# Substitutions in an antibody Fv designed against molybdopterin-guanine dinucleotide biosynthesis protein A

The target was bacterial molybdopterin-guanine dinucleotide biosynthesis protein A.

Target sequence: MKCHNVDVIEVQLVKDYIVRLTFDDGTSGEVDISKIISFEGVFKPLNDREFFSKVTVNSDIGTITWENGADISPSYLREKIINQK

Starting Fv, with heavy (HC) and light (LC) chains each numbered sequentially: VH: QITLKESGPTLVKPTQTLTLTCSFSGFSLSTSDVRVGWIRQPPGKALEWLALIYDSGKARHTTSLKTRLTISKDTSKNQVVLTMTNMDPVDTATYYCARIGHDYYSYIYAFDIWGQGTTVTVSS VL: ELVLTQPPSVSAAPGQKVTISCSGSSSNLKLYVISWYQQLPGTAPKLLIYDDNKRPSGIPDRFSGSKSGTSATLGITGLQTGDEADYYCGTYEVFGDGFVFGGGTELTVL

Structure prediction before any mutation:
Amino acid sequence: MKCHNVDVIEVQLVKDYIVRLTFDDGTSGEVDISKIISFEGVFKPLNDREFFSKVTVNSDIGTITWENGADISPSYLREKIINQK
Amino acid sequence: QITLKESGPTLVKPTQTLTLTCSFSGFSLSTSDVRVGWIRQPPGKALEWLALIYDSGKARHTTSLKTRLTISKDTSKNQVVLTMTNMDPVDTATYYCARIGHDYYSYIYAFDIWGQGTTVTVSS
Amino acid sequence: ELVLTQPPSVSAAPGQKVTISCSGSSSNLKLYVISWYQQLPGTAPKLLIYDDNKRPSGIPDRFSGSKSGTSATLGITGLQTGDEADYYCGTYEVFGDGFVFGGGTELTVL
Repeated sequence: MKCHNVDVIEVQLVKDYIVRLTFDDGTSGEVDISKIISFEGVFKPLNDREFFSKVTVNSDIGTITWENGADISPSYLREKIINQK
Repeated sequence: QITLKESGPTLVKPTQTLTLTCSFSGFSLSTSDVRVGWIRQPPGKALEWLALIYDSGKARHTTSLKTRLTISKDTSKNQVVLTMTNMDPVDTATYYCARIGHDYYSYIYAFDIWGQGTTVTVSS
Repeated sequence: ELVLTQPPSVSAAPGQKVTISCSGSSSNLKLYVISWYQQLPGTAPKLLIYDDNKRPSGIPDRFSGSKSGTSATLGITGLQTGDEADYYCGTYEVFGDGFVFGGGTELTVL
């Protein structure tokens, strides 16, 4: 599957597992992370909302990441925001 | 069938620069969301991670060798290149390239496919 | 910086079970996911276990992984002489943005 070369440049926690994302192509939007990935494996700590809330952008990899190094494909995130329109 | 293959010189002299190439078959760096790493193993010793290049082209290097290592990718040639400067006999090792694969929405956080390795001897 | 420590060697007879430990230095391993690699003599490493306990396609279920507290464990049941190899644990190091391998364990099948 081809990954688009799009970077997340900003993330804001909105509520619960919902974040607002801004991409380098000018796209932005909100997404409920708990509805687009399974909180298993490396994502299992995300079930703890305090852990989830520490989400940041790692500009070196161009996507959101958590304290344990979990990250989500920026192309996947972008597709999920676009399809919510 | 996905394969990785290392190529480059098998003998270098101390102080020379080593350039190794990892060539990919069965998938494309331009369409796949993968990370590619280089790992070395001196004879009879443990694996040592050297560097990792992200899908974006940004890189990370092991701290102890960071000033000597450069990793880059050429998606048009479907290759990743490692350059290591100022080679010394202690750098004699088998050098592997390996990938961190992508599963639907995330990386698997492990080297799932390895090249066969190429042995580099550093000797005067 | 995280250091993964493994016993240098383990041994067991054919048909038996062996476990190989992987201990974190000063970090709680529950934030990390552990992978395990098999290196048969003269060959490249091969992924056996990822995400602590998942097997890639083609790895038989006699290989298993688990993690508890500060330690991860590779289990091998029904040992075969072909299992003689070096075994490495590894993890994607958080905050260092790199990868760390354990020192390796030589498995001898008696």

All structures and binding effects are computed estimates that await experimental confirmation.

## 1. HC Ser30→Thr

Predicted binding of the HC Ser30→Thr mutant was on a par with the starting design, which remained the baseline. This CDR-H1 serine had no persistent target contact, and threonine only grazed target Lys2. Elsewhere, HC Tyr104 lost its packing against target Tyr76, at no evident net cost.

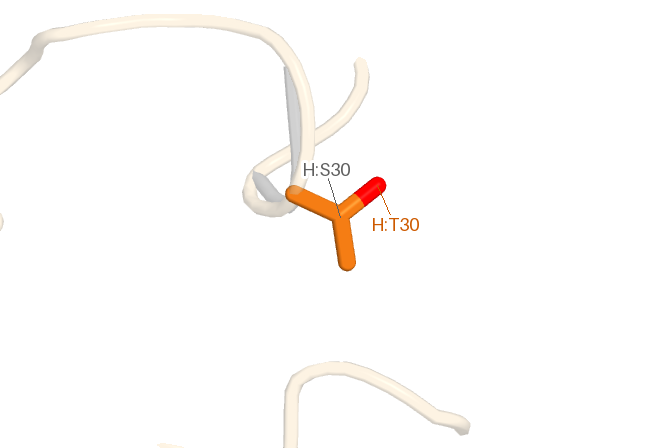
HC Ser30→Thr, with the old binder overlaid on the new pose, the old side chain gray and the new orange; target residues, otherwise blue, are too distant to appear. These views use one predicted model apiece and draw its polar contacts as dashes; the description keeps to bonds found in a majority of the models.

## 2. HC Tyr54→Arg

The HC Tyr54→Arg mutant was predicted to bind less tightly than the baseline. The CDR-H2 tyrosine had rested against target Ile61, whereas the mutant could not be placed reliably. A flexible, charged arginine probably suited that hydrophobic side chain less well than an aromatic ring, despite the adjacent target Asp60.

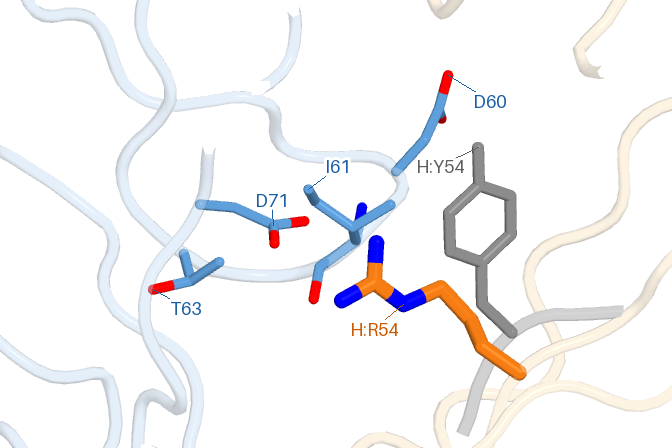
HC Tyr54→Arg, overlaid on the earlier design's pose, with target Asp60, Ile61, Thr63 and Asp71.

## 3. HC Tyr109→Gly

The HC Tyr109→Gly mutant was expected to associate less readily than the baseline. This CDR-H3 tyrosine had packed against target Val42 and hydrogen-bonded to both the backbone and side chain of target Asp71. The mutant's binding geometry was uncertain, but glycine has no side chain to offer for packing or hydrogen bonding, which plausibly explains the loss.

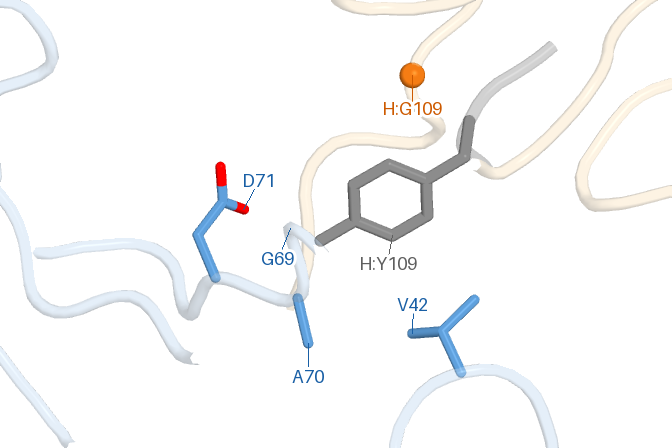
HC Tyr109→Gly with target Val42, Gly69, Ala70 and Asp71.

## 4. LC Tyr92→Met

For LC Tyr92→Met, the result was a gain in predicted binding, and the mutant became the baseline. Neither residue at this CDR-L3 position contacted the target consistently, and HC Tyr107 lost its packing against target Asp71. The contacts therefore did not explain the gain.

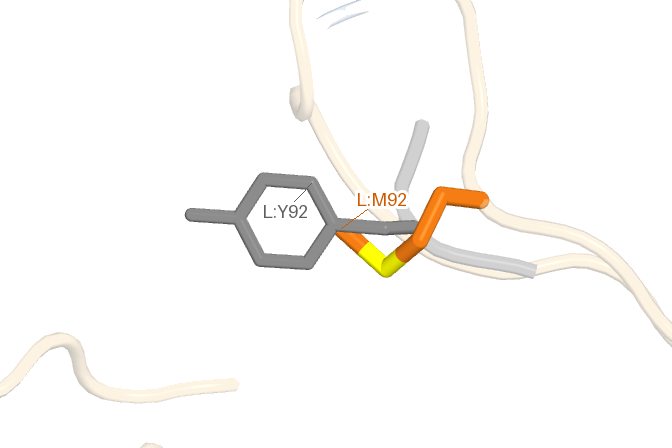
LC Tyr92→Met, with no target residue near enough to be shown.

## 5. HC Asp33→Ile

The HC Asp33→Ile mutant was computed to bind more weakly than the baseline. The CDR-H1 aspartate had hydrogen-bonded to target His4, whereas the nonpolar isoleucine found no lasting partner. The Fv shifted, and HC Lys58 gained a salt bridge to target Asp7 and packing against Ile61. However, HC Ser56 and Tyr105 lost their hydrogen bonds to the target backbone at Asp60 and Ser73, respectively. The lost bonds may have outweighed the new contacts.

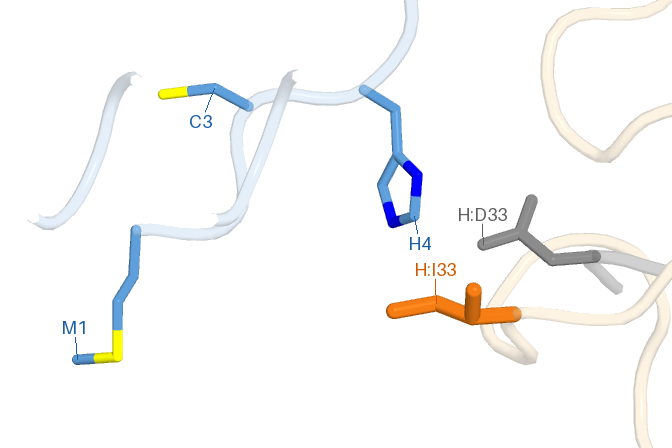
HC Asp33→Ile with target Met1, Cys3 and His4.

## 6. HC Ser106→Phe

With HC Ser106→Phe, modelled association was less favorable than for the baseline. The CDR-H3 serine had lain against Phe43 in a target helix, and no dependable pose emerged for the mutant. Although aromatic rings can pack well together, this site may have lacked room for the larger residue.

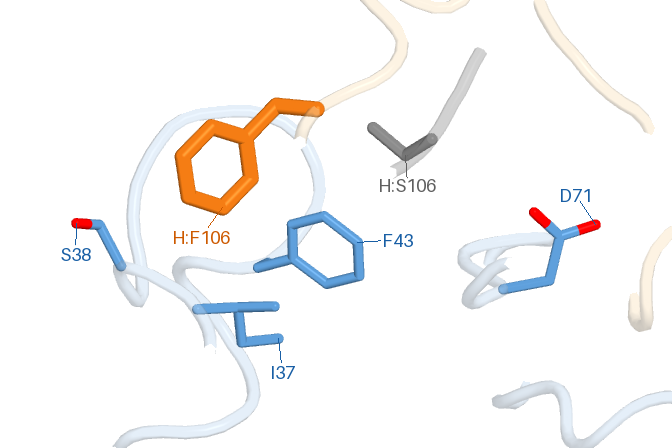
HC Ser106→Phe with target Ile37, Ser38, Phe43 and Asp71.

## 7. HC Tyr109→Trp

HC Tyr109→Trp produced a large loss in predicted binding relative to the baseline. Tyrosine had engaged target Val42 and Asp71, while the mutant could not be positioned with confidence. Tryptophan is aromatic but bulkier and lacks the hydroxyl, suggesting that aromatic character alone was insufficient here.

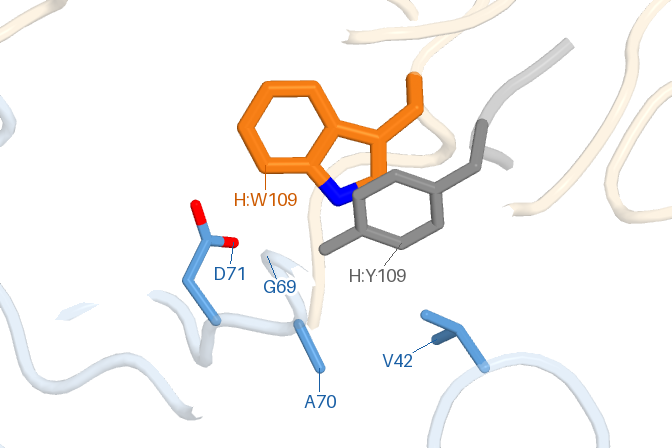
HC Tyr109→Trp with target Val42, Gly69, Ala70 and Asp71.

## 8. LC Val94→Asn

The LC Val94→Asn mutant was predicted to bind far more tightly than the baseline and replaced it, retaining LC Met92. The CDR-L3 valine had only brushed target Glu67. Asparagine made no persistent contact in this model, although LC Tyr32 gained packing against target Asn68. An amide may suit this polar target loop better than a hydrophobic side chain, but the contacts did not account for the size of the gain.

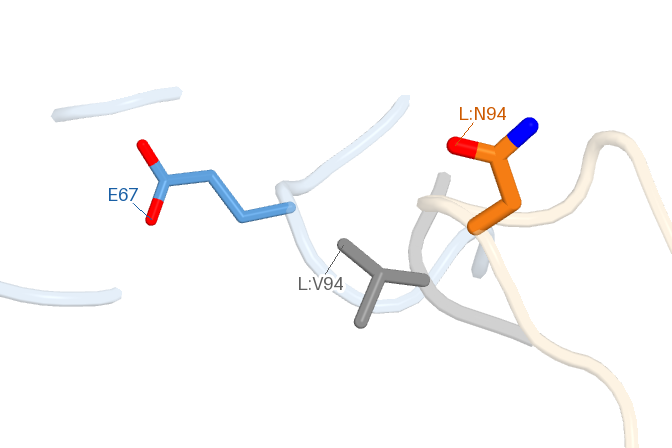
LC Val94→Asn with target Glu67.

## 9. HC Tyr109→Asn

The HC Tyr109→Asn mutant was expected to associate far less readily than the baseline. Tyrosine had packed against target Val42 and Ala70 and hydrogen-bonded to the Asp71 backbone, whereas asparagine kept only a marginal contact with Val42. Together with the glycine and tryptophan mutants, this suggested that the site favored tyrosine's combination of ring shape, reach and polar tip.

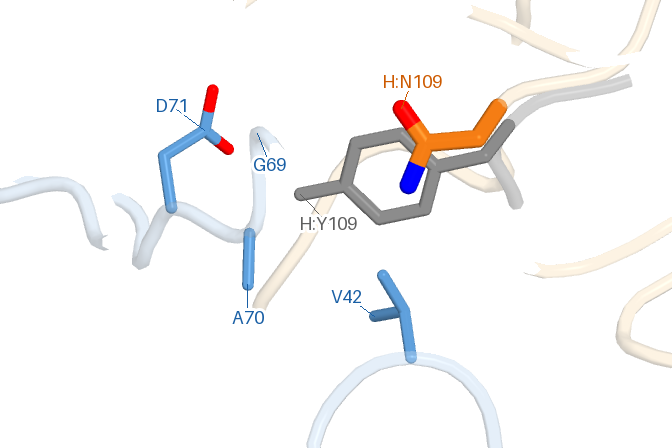
HC Tyr109→Asn with target Val42, Gly69, Ala70 and Asp71.

## 10. HC Tyr107→Lys

For HC Tyr107→Lys, computed binding fell below the baseline. Neither residue at this CDR-H3 position held a stable target contact, but nearby HC Tyr109 lost its packing against target Ala70 and its hydrogen bond to the Asp71 backbone. HC Tyr107 may therefore have contributed indirectly, by supporting the loop's conformation.

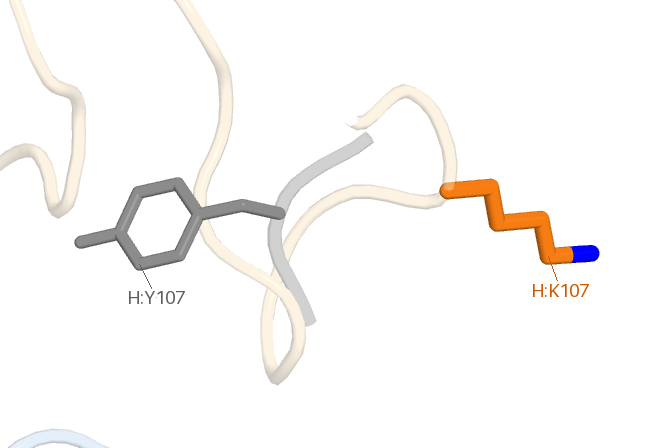
HC Tyr107→Lys, with the old binder overlaid on the new pose and no target residue near enough to be shown.

## 11. HC Ser32→Tyr

The HC Ser32→Tyr mutant was predicted to bind less tightly than the baseline. Neither side chain engaged the target steadily from this CDR-H1 position. The pose changed, bringing HC Arg60, HC Tyr107 and LC Phe95 against target Asp60, Phe43 and Thr56, respectively. These added contacts left the loss unexplained.

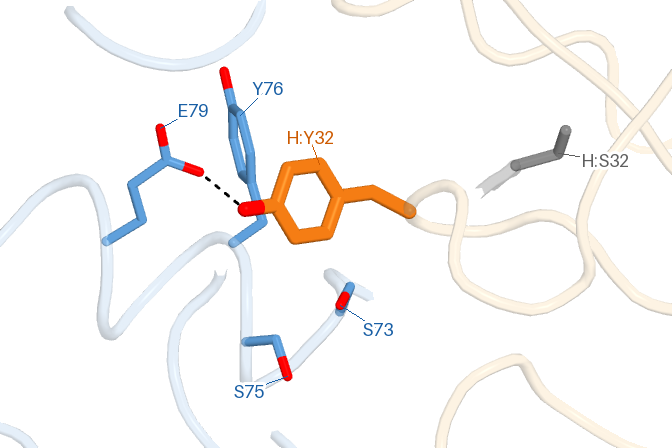
HC Ser32→Tyr, with the old binder overlaid on the new pose, alongside target Ser73, Ser75, Tyr76 and Glu79.

## 12. LC Leu31→Tyr

With LC Leu31→Tyr, modelled association was more favorable than for the baseline, and the substitution was carried forward with LC Met92 and Asn94. The CDR-L1 leucine had packed against target Phe51 and hydrogen-bonded through its backbone to Asn68. Tyrosine preserved these interactions, added packing against target Pro45 and Asp48, and hydrogen-bonded to Asp48. Its ring and hydroxyl probably suited a patch where nonpolar helical residues lie beside a carboxylate.

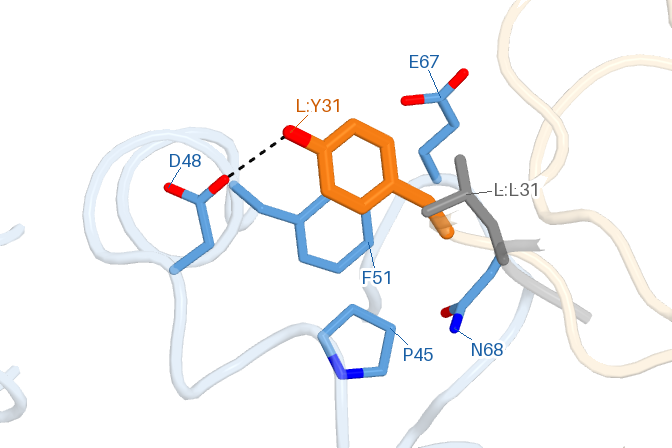
LC Leu31→Tyr with target Pro45, Asp48, Phe51, Glu67 and Asn68.

## 13. LC Tyr32→Phe

For LC Tyr32→Phe, the predicted result was approximate parity with the baseline, which was kept. Phenylalanine preserved the CDR-L1 tyrosine's packing against target Glu67 and Asn68 but lost its hydrogen bond to Glu67. That bond apparently contributed little, perhaps because water could satisfy the carboxylate equally well.

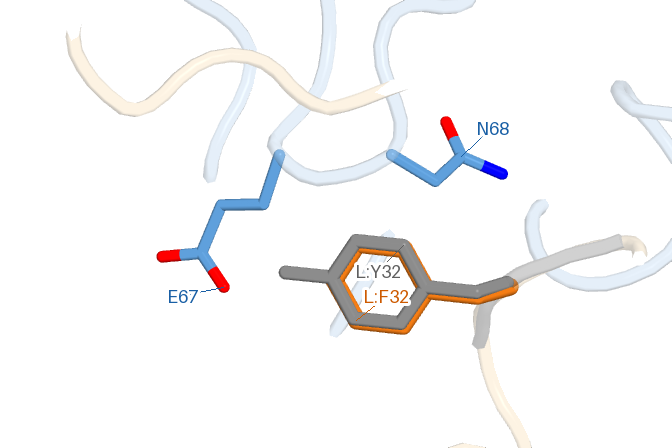
LC Tyr32→Phe with target Glu67 and Asn68.

## 14. LC Tyr31→Met

The LC Tyr31→Met mutant was computed to bind far more weakly than the baseline. Methionine retained the packing against target Phe51 and the backbone-mediated bond to Asn68, but lost the contacts with Pro45 and Asp48, including the hydrogen bond. New packing of methionine against target Glu67, and of HC Ser106 against target Phe43, did not compensate. As leucine had also missed Pro45 and Asp48, reaching them probably underlay tyrosine's advantage.

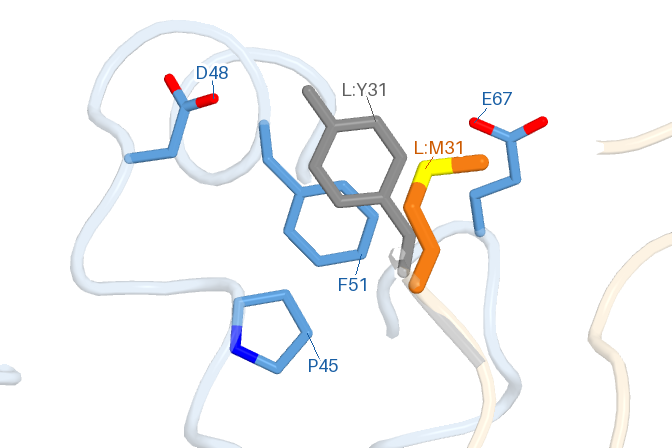
LC Tyr31→Met with target Pro45, Asp48, Phe51 and Glu67.

## 15. LC Glu93→Tyr

The LC Glu93→Tyr mutant was expected to associate far less readily than the baseline. The CDR-L3 glutamate had skimmed target Glu67, Asn68 and Gly69, whereas tyrosine grazed only Glu67. The Fv shifted, so that HC Lys58 lost its salt bridge to target Asp7, and both it and HC Arg60 left target Ile61. In exchange, target Asp60 gained packing from HC Tyr54 and a salt bridge from HC Arg60, while HC Tyr109 met target Gly69. The bulky ring may have forced a less favorable overall orientation.

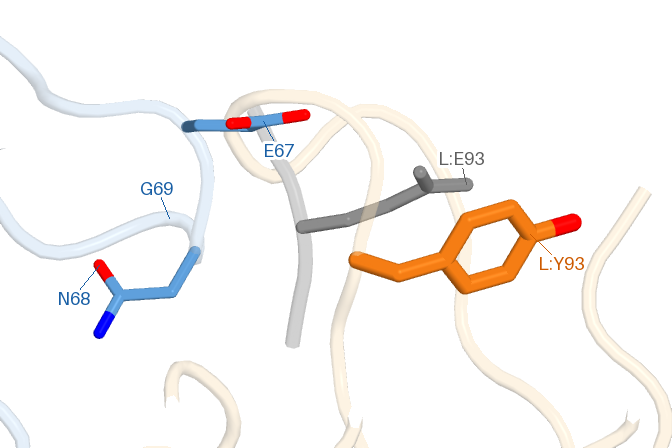
LC Glu93→Tyr with target Glu67, Asn68 and Gly69.

## Final design and target preferences

The best design was LC Leu31→Tyr/Tyr92→Met/Val94→Asn. It was predicted to bind far better than the starting Fv, and its interface was modelled with confidence.

Final sequence: VH: QITLKESGPTLVKPTQTLTLTCSFSGFSLSTSDVRVGWIRQPPGKALEWLALIYDSGKARHTTSLKTRLTISKDTSKNQVVLTMTNMDPVDTATYYCARIGHDYYSYIYAFDIWGQGTTVTVSS VL: ELVLTQPPSVSAAPGQKVTISCSGSSSNLKYYVISWYQQLPGTAPKLLIYDDNKRPSGIPDRFSGSKSGTSATLGITGLQTGDEADYYCGTMENFGDGFVFGGGTELTVL

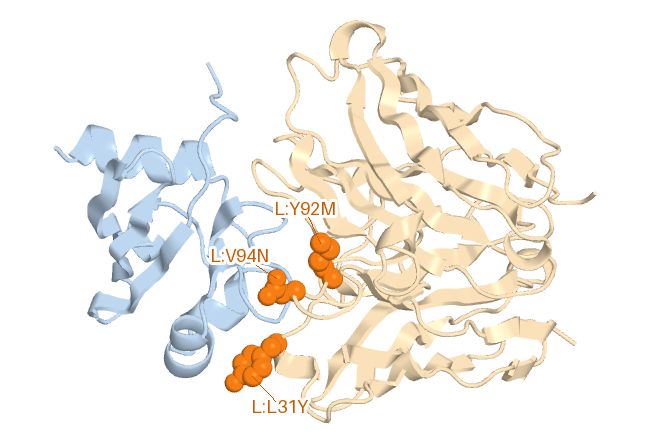
The final complex, with the target pale blue, the Fv pale orange and the side chains of LC Leu31→Tyr/Tyr92→Met/Val94→Asn as orange spheres.

On the LC, the predictions favored tyrosine at position 31, spanning target Pro45, Asp48 and Phe51, and accepted either tyrosine or phenylalanine at 32, against Glu67 and Asn68. They preferred methionine to tyrosine at 92 and asparagine to valine at 94. In the final model, though not when first introduced, LC Met92 packed against target Gly69, while LC Asn94 hydrogen-bonded to target Asn58, packed against Thr65 and Glu67, and paired backbone to backbone with Glu67.

On the HC, the predictions favored tyrosine at 109, against target Val42, Ala70 and Asp71, and at 54, against Ile61. The basic HC residues Arg35, Lys58 and framework Lys66 formed salt bridges with target Asp71, Asp7 and Asp60, respectively. This suggested a preference for complementary positive charge, although those positions were not varied.

The predictions argued against replacing HC Tyr109 or LC Tyr31, introducing basic residues at HC 54 or 107, exchanging HC Asp33 for a hydrophobic residue, or placing bulky aromatics at HC 32, HC 106 or LC 93.